# Side-chain changes in a minibinder against an IPExxxVDY family protein

The target, an IPExxxVDY family protein from Bacteroidota: MSREKKITRHTIGTGEPQPFFFLGVVSAEPDYRLSVMINRHLGTDLRKCNEDITVAGPAGTQQFSRFSPENRAFSLVSNRSGVNVLLRKLKNIDYLLVPGGVQGKKEAEELAASLRLIPEITAVFIFDSRHNCDQNLSLLAL

The starting design, a minibinder of 80 residues: SEEEKDINKLVRRAKRVQRLIEKLKSPAAKQKIREAFIEGNVDISNLPKARKLVRKVLRIAKKAYKEETGEEDEDEDEDE

In silico complex, binder last:
Amino acid sequence: MSREKKITRHTIGTGEPQPFFFLGVVSAEPDYRLSVMINRHLGTDLRKCNEDITVAGPAGTQQFSRFSPENRAFSLVSNRSGVNVLLRKLKNIDYLLVPGGVQGKKEAEELAASLRLIPEITAVFIFDSRHNCDQNLSLLAL
Amino acid sequence: SEEEKDINKLVRRAKRVQRLIEKLKSPAAKQKIREAFIEGNVDISNLPKARKLVRKVLRIAKKAYKEETGEEDEDEDEDE
Repeated sequence: MSREKKITRHTIGTGEPQPFFFLGVVSAEPDYRLSVMINRHLGTDLRKCNEDITVAGPAGTQQFSRFSPENRAFSLVSNRSGVNVLLRKLKNIDYLLVPGGVQGKKEAEELAASLRLIPEITAVFIFDSRHNCDQNLSLLAL
Repeated sequence: SEEEKDINKLVRRAKRVQRLIEKLKSPAAKQKIREAFIEGNVDISNLPKARKLVRKVLRIAKKAYKEETGEEDEDEDEDE
């Protein structure tokens, strides 16, 4: 009788969290110098965030620095805090650049190309969240 | 996984390039090495291309180091 077909929720194929692209940055510079270099070359205003990214560990809380511009278009996150690593499956990456909103691969590619022009950045890798199953990836989303 | 190991090896070689650049004194040699990286797009979705690029840049960096210092770089992680 009902013309409105009851939409039986076929949960098969319903969304996982939206995938996102992020950048891995190889640089020997400490976070505060790298943020200045990025600001200089890209015309951004990265500033230290009031809150570090915090991860509970067996030996206590681990804190990873985060810098963001005022418009929060992206964040610079340290992947290292002493001997601790935020994304342990990417242990050799020094920094993560995470877009602040839903951005496609093209935007990630453009940012990576700009960053590669900075002399103190040795390499920039483009990652897809679907190909990295690190449990701490969710901490990068704002 | 095997992909994670491949990515970590790739990144480790890029960090090796970084260390060689830091040991060099010549700004021109440093710039040449960096330009080789800029010309490439290190995208994990194309690991074979990324691997070739980083290997090429590492070779350039090692050659520059040998030319400037007269010494071979100690290659503990190079296995190609």

All structures and effects on binding described here were computed, not measured.

The site centred on a target strand running from Thr122 to Phe127. Around it lay helical residues, including Lys105, Glu109 and Arg116, and a loop carrying Lys89, Asn92 and Ile93. The binder's first helix placed Leu10, Val11 and Ala14 against target Phe125, while its Lys15 formed a salt bridge with target Asp94. From the second helix, Phe37 rested on target Thr122 and Ala123, and Ile38 on Arg116 and Leu117. The binder loop that followed brought Val42 and Ile44 up to the strand.

## L10M

Predicted affinity increased with L10M. Leu10, in the binder's first helix, had packed against target Phe125, and methionine kept that contact. Its unbranched, flexible side chain may fit the aromatic ring more comfortably, although the contacts alone did not explain the gain. Further along the helix, binder Gln18 traded a hydrogen bond with target Thr122 for one with the backbone of Ala28. This mutant became the best design so far.

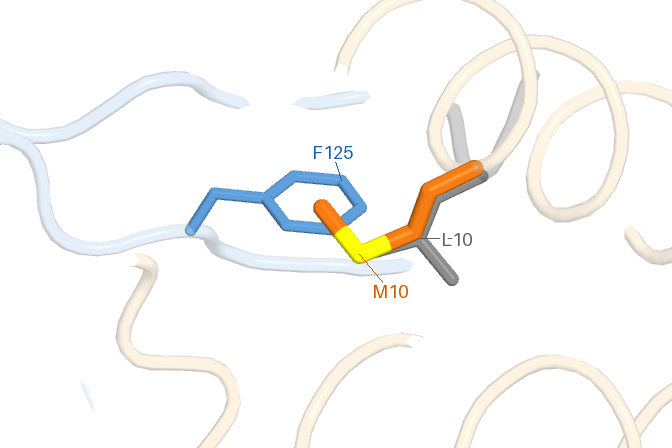
L10M beside target Phe125, with the old side chain in gray, the new one in orange and target residues in blue. In every panel, a dashed line is a polar contact in that particular model; the text goes by what most predictions agree on, which may be fewer bonds.

## R34L

The R34L mutant came out behind in the prediction. Arg34, in the binder's second helix, had lain against target Pro119 and donated a hydrogen bond to its backbone. Leucine touched Pro119 and also Thr122, but it has no side-chain donor, and binder Gln18 lost its bond to target Ala28 as well. Extra nonpolar contact was apparently a poor exchange for a polar group that could reach the target backbone. Arg34 was retained.

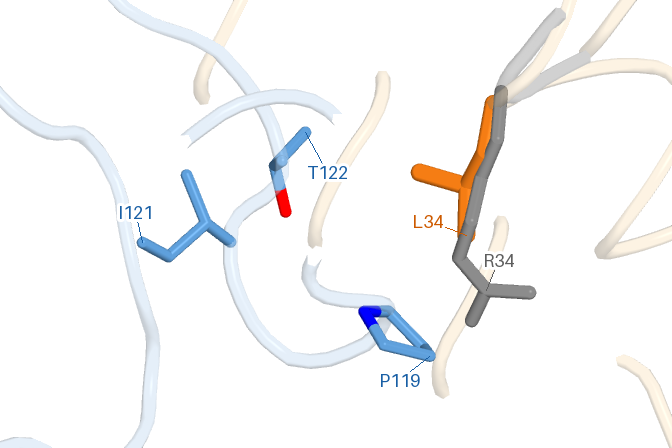
R34L with target Pro119, Ile121 and Thr122.

## V42L

V42L raised the predicted affinity. In the binder loop, Val42 had packed on target Phe125 and shared a backbone-to-backbone hydrogen bond with Ile126. Leucine preserved these interactions and, being one carbon longer, also reached target Val124. It probably covered the nonpolar surface of the strand more fully without disturbing the backbone pairing. The change joined L10M in the best design so far.

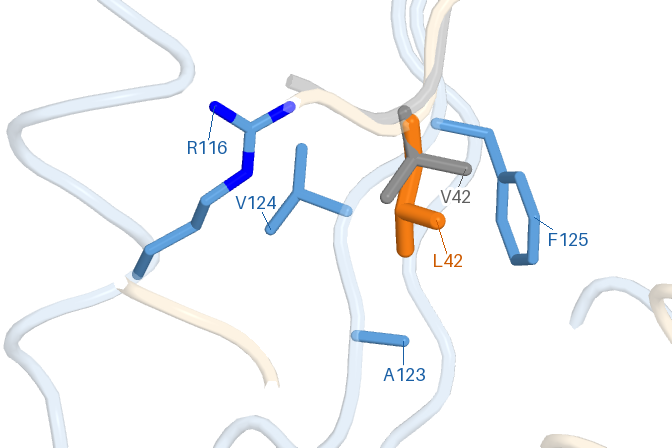
V42L with target Arg116, Ala123, Val124 and Phe125.

## L42F

With L42F, predicted affinity decreased. Phenylalanine maintained the Phe125 contact and the backbone bond to Ile126 on the target, but lost Val124. Binder Ile44 gained contact with Phe125, which evidently did not compensate. A flat, rigid ring seemed to suit this space less well than leucine despite its greater size, and Leu42 stayed.

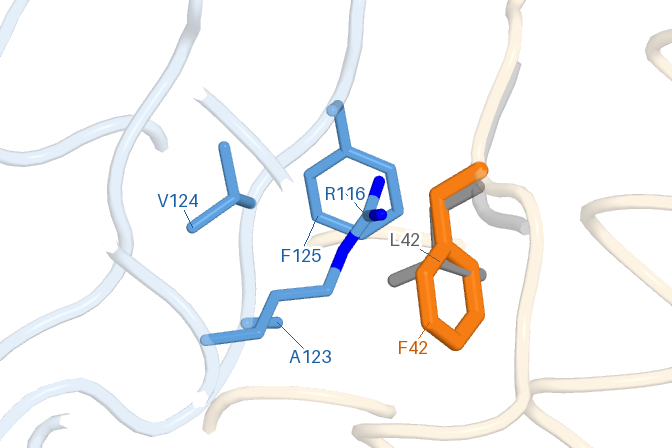
L42F with target Arg116, Ala123, Val124 and Phe125.

## R34K

R34K left the predicted affinity about the same. In the model of the best design so far, Arg34 simply rested on target Pro119, whereas lysine formed hydrogen bonds with the backbone of target Arg116, Ile118 and Ile121. Taken with the leucine result, this suggested that a long, positively charged side chain suited the position, with some freedom in its exact partners. The change was not adopted.

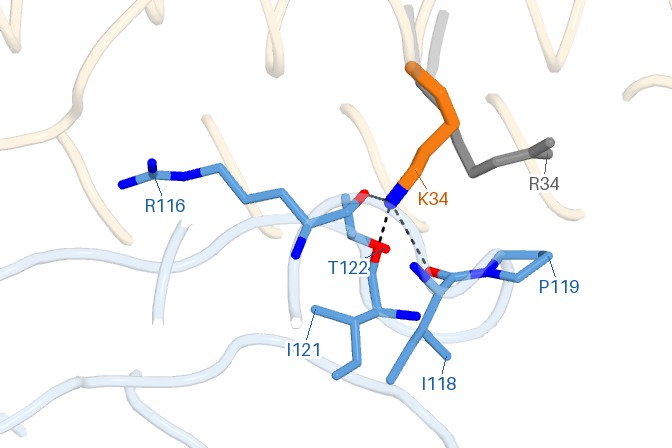
R34K with target Arg116, Ile118, Pro119, Ile121 and Thr122.

## V17I and D43N

Together, V17I and D43N caused a large decrease in predicted affinity. Position 17, in the first helix, only grazed target Thr122 with either side chain. In the binder loop, Asp43 had formed a salt bridge with target Lys105 while lying near the like charge of Glu109. Neutral asparagine gave up both the attraction and the repulsion and packed on target Ile126 instead.

Binder Ile7 also lost contact with target Phe127, and Gln18 its bonds to the backbone of Ser27 and Ala28. The missing salt bridge was a plausible cause, but the changes were not tested separately. Neither was kept.

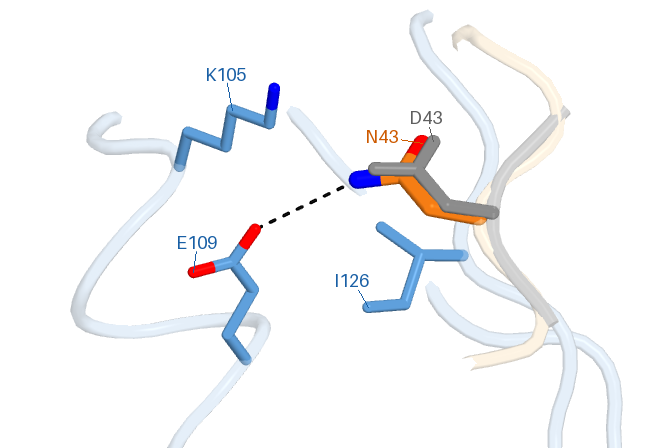
D43N with target Lys105, Glu109 and Ile126.

## R12K and K15W

The mutant carrying R12K and K15W came out far behind in the prediction. At position 12 of the first helix, arginine and lysine alike made only marginal contact with target Asn92. Lys15 had packed on Asn92 and paired with target Asp94, despite the nearby positive charge of Arg80. Tryptophan merely brushed Val26, Asn92 and Asp94. Losing a charge pair without gaining real packing could account for the result, though a contribution from R12K could not be excluded. Both changes were dropped.

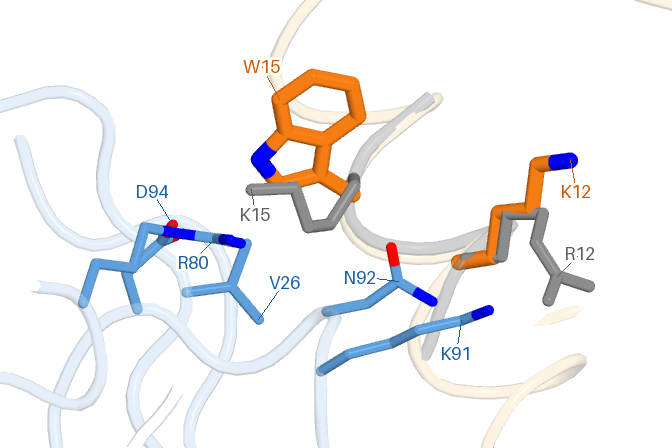
K15W and R12K with target Val26, Arg80, Lys91, Asn92 and Asp94.

## Q18L

Little happened to the predicted affinity with Q18L. Gln18, in the first helix, had packed against target Val26, Ser27, Ala28 and Thr122 and hydrogen-bonded to the backbone of Ser27 and Ala28. Leucine covered the same residues without those bonds, while binder Asp43 gained contact with target Ile126. The glutamine's bonds may have added little net benefit, as often happens when water offers equally good partners. Gln18 remained.

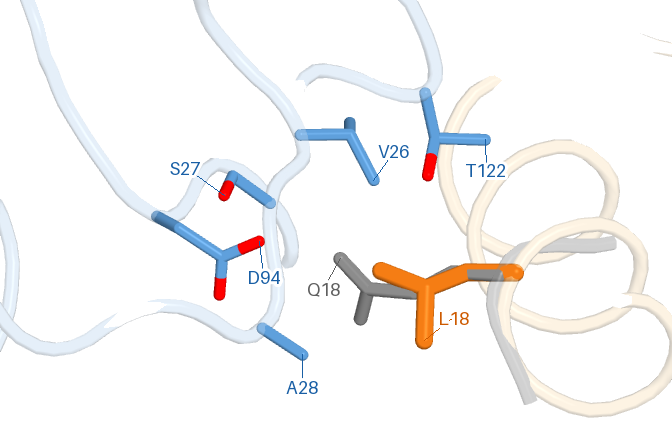
Q18L with target Val26, Ser27, Ala28, Asp94 and Thr122.

## V11W

Predicted affinity fell sharply with V11W. Val11 had pointed from the first helix into a space bounded by target Asn92, Ile93 and Phe125. With tryptophan, the binder could not be placed reliably on the target, so no new contacts could be assigned. The indole was most likely too bulky for this enclosed position, and the change was discarded.

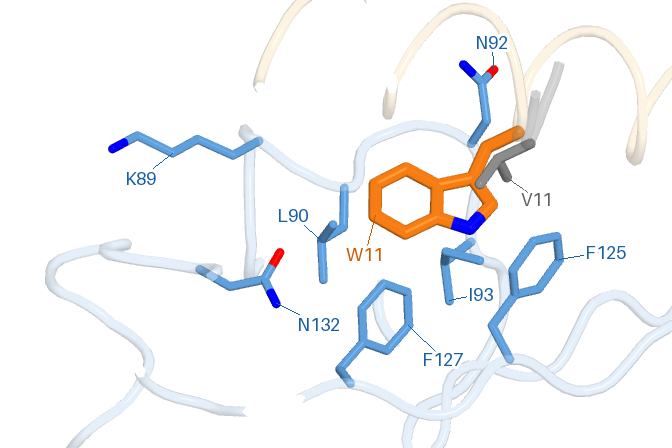
V11W with target Lys89, Leu90, Asn92, Ile93, Phe125, Phe127 and Asn132.

## I21V

The I21V mutant came out level in the prediction. Binder Ile21, in the first helix, had scarcely reached target Thr122, and the shorter valine made no consistent contact. Binder Gln18 lost its bond to target Ser27. Position 21 appeared peripheral enough that removing a carbon mattered little. The best design so far was unchanged.

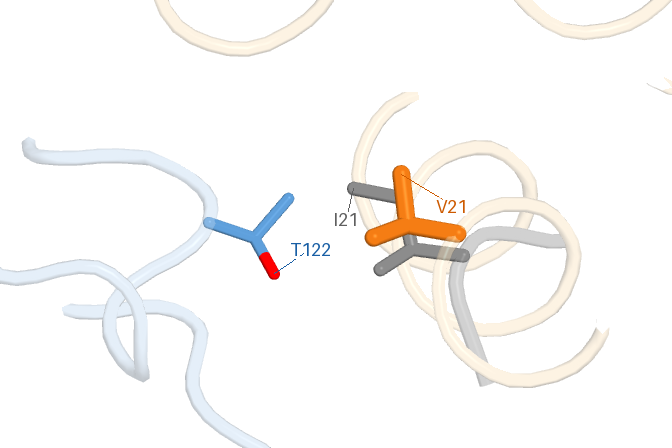
I21V with target Thr122.

## Q18M and L42I

Combining Q18M with L42I lowered the predicted affinity greatly. Of the target contacts made by Gln18, methionine retained only Thr122. Ile42 kept Phe125 and the backbone bond to Ile126 but lost Val124.

The first helix also sat differently. Binder Ile7 gained target Leu90, Asn8 switched its hydrogen bond from Lys89 to Asn92, Val11 exchanged Ile93 for Val26, and Ala14 left Phe125. This mutant alone could not show which change was responsible, and neither was carried forward.

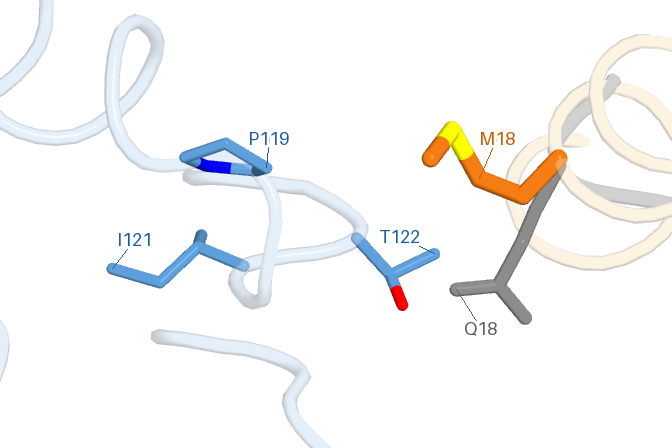
Q18M with target Pro119, Ile121 and Thr122, the old binder laid onto the new pose.

## L42I

On its own, L42I also came out far behind in the prediction. It was therefore sufficient for a large loss, leaving the effect of Q18M unresolved. Isoleucine again kept target Phe125 and the Ile126 backbone bond while losing Val124, and binder Gln18 lost its bond to target Ala28.

Isoleucine has the same volume as leucine but branches closer to the backbone, so shape probably mattered. Valine, phenylalanine and isoleucine had all missed Val124, although that did not explain why isoleucine fared so poorly. Leu42 was retained.

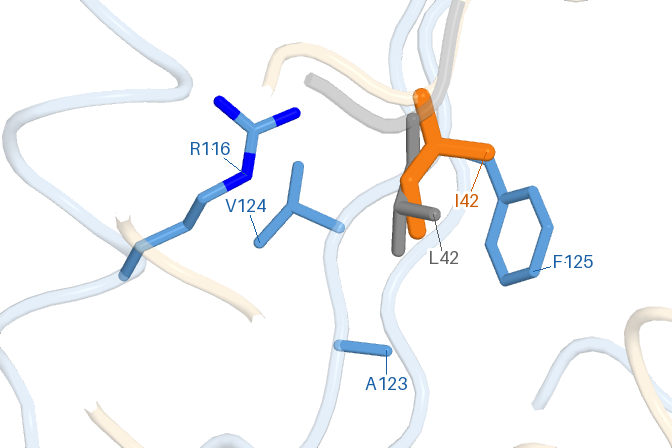
L42I with target Arg116, Ala123, Val124 and Phe125.

## E4K and F37Y

A large drop in predicted affinity followed E4K and F37Y. Glu4, near the start of the first helix, had rested against target Lys89. Lysine kept that contact but put positive charges side by side. In the second helix, Tyr37 packed on target Thr122 and Ala123 as phenylalanine had. Binder Ile7 lost target Phe127, and Asn8 its bond to the Lys89 backbone.

Repulsion may have loosened this end of the first helix, but the tyrosine hydroxyl could also have carried a cost. Neither change was adopted.

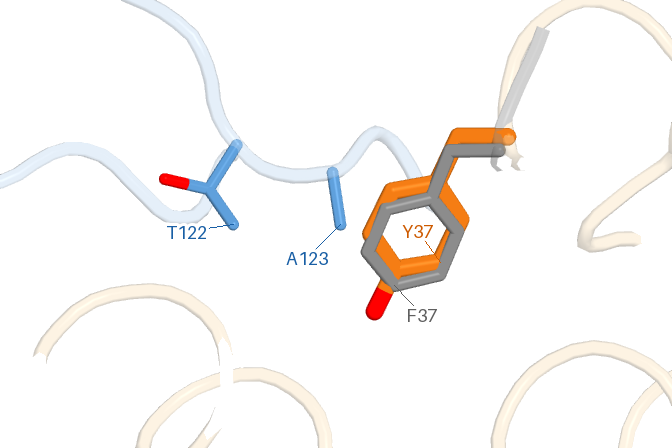
F37Y with target Thr122 and Ala123.

## V11L and G40S

The mutant with V11L and G40S came out ahead in the prediction. Leu11 packed on target Ile93 and Phe125, giving up valine's contact with Asn92. In the binder loop, Ser40 only skimmed target Arg116, as glycine had. Binder Ile7 lost target Phe127, and Gln18 its bonds to the Ser27 and Ala28 backbone.

These contacts did not explain the gain. Leucine favors a helix more than valine does and may have filled a space too small for tryptophan, while serine may have restrained the loop. The credit could not be divided, and both changes entered the best design so far.

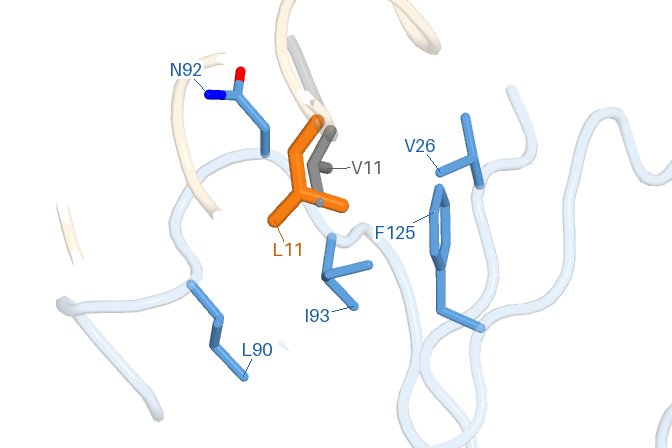
V11L with target Val26, Leu90, Asn92, Ile93 and Phe125.

## N41P and I44V

With N41P and I44V in the binder loop, predicted affinity held roughly steady. Asn41 had lightly touched target Glu109, Arg116 and Ile126, and proline stayed at the fringe of the latter two. Ile44 had packed on target Phe127 and shared a backbone hydrogen bond with Ile126. Valine kept these and added packing on Phe125 and Ile126.

Binder Gln18 gained target Val26, and Leu42 recovered Val124, a contact absent from the best design so far. However, Gln18 lost a hydrogen bond to target Thr122, and Ser45 one to Lys105. Gains and losses may have cancelled, and the pair was not kept.

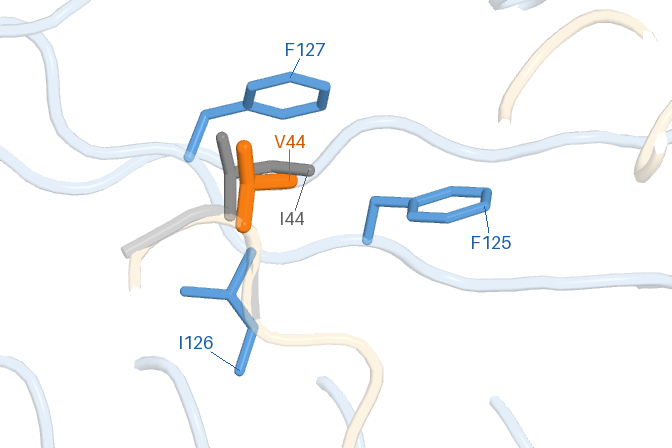
I44V with target Phe125, Ile126 and Phe127.

## F37V and I44K

Predicted affinity decreased steeply with F37V and I44K, and no dependable binding arrangement emerged. The first change removed the ring that had covered target Thr122 and Ala123. The second put a charge where isoleucine had met target Phe127. Either could have undermined the nonpolar contact along the strand, and both were set aside.

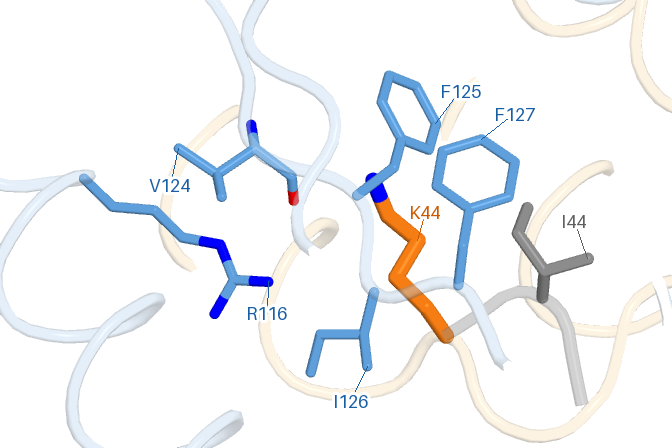
I44K with target Arg116, Val124, Phe125, Ile126 and Phe127, the mutant laid onto the earlier design's pose.

## The resulting design

The best design overall carried L10M, V11L, G40S and V42L: SEEEKDINKMLRRAKRVQRLIEKLKSPAAKQKIREAFIESNLDISNLPKARKLVRKVLRIAKKAYKEETGEEDEDEDEDE

It came out far ahead of the starting design in the prediction, and its interface was modelled with confidence.

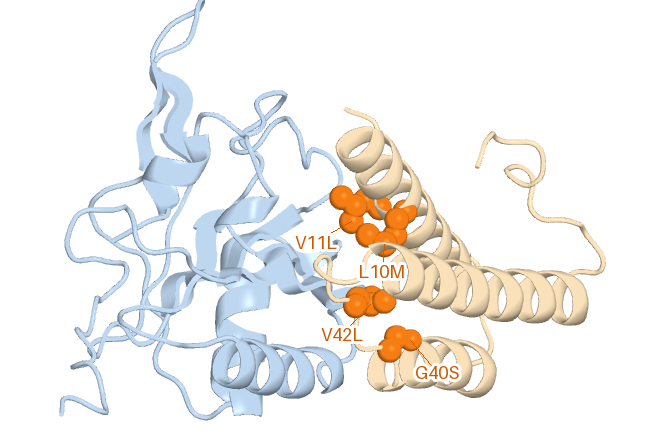
The whole final complex, with the target in pale blue, the binder in pale orange and side chains that differ from the start as orange spheres.

## What the target wants from a binder

The predictions favored a closely fitted nonpolar surface around target Phe125, supplied by binder Met10, Leu11, Ala14, Leu42 and, from the third helix, Val54. Leucine was the preferred side chain at 42, and at 11 it did well alongside Ser40. Phe37 and a branched nonpolar residue at 44 covered the ends of the target strand, while the backbone at 42 and 44 paired with target Ile126.

Around this core, the predictions favored arginine or lysine at 34, near the target backbone around Pro119. They also supported keeping binder Lys15 against target Asp94, Asp43 against Lys105, and Glu4 beside Lys89, although these were altered only in double mutants. Position 18 tolerated leucine, and 21 tolerated valine.

The clearest things to avoid, by prediction, were tryptophan at 11, isoleucine or phenylalanine at 42, and leucine at 34. Shrinking Phe37 while placing a charge at 44 was also strongly disfavored.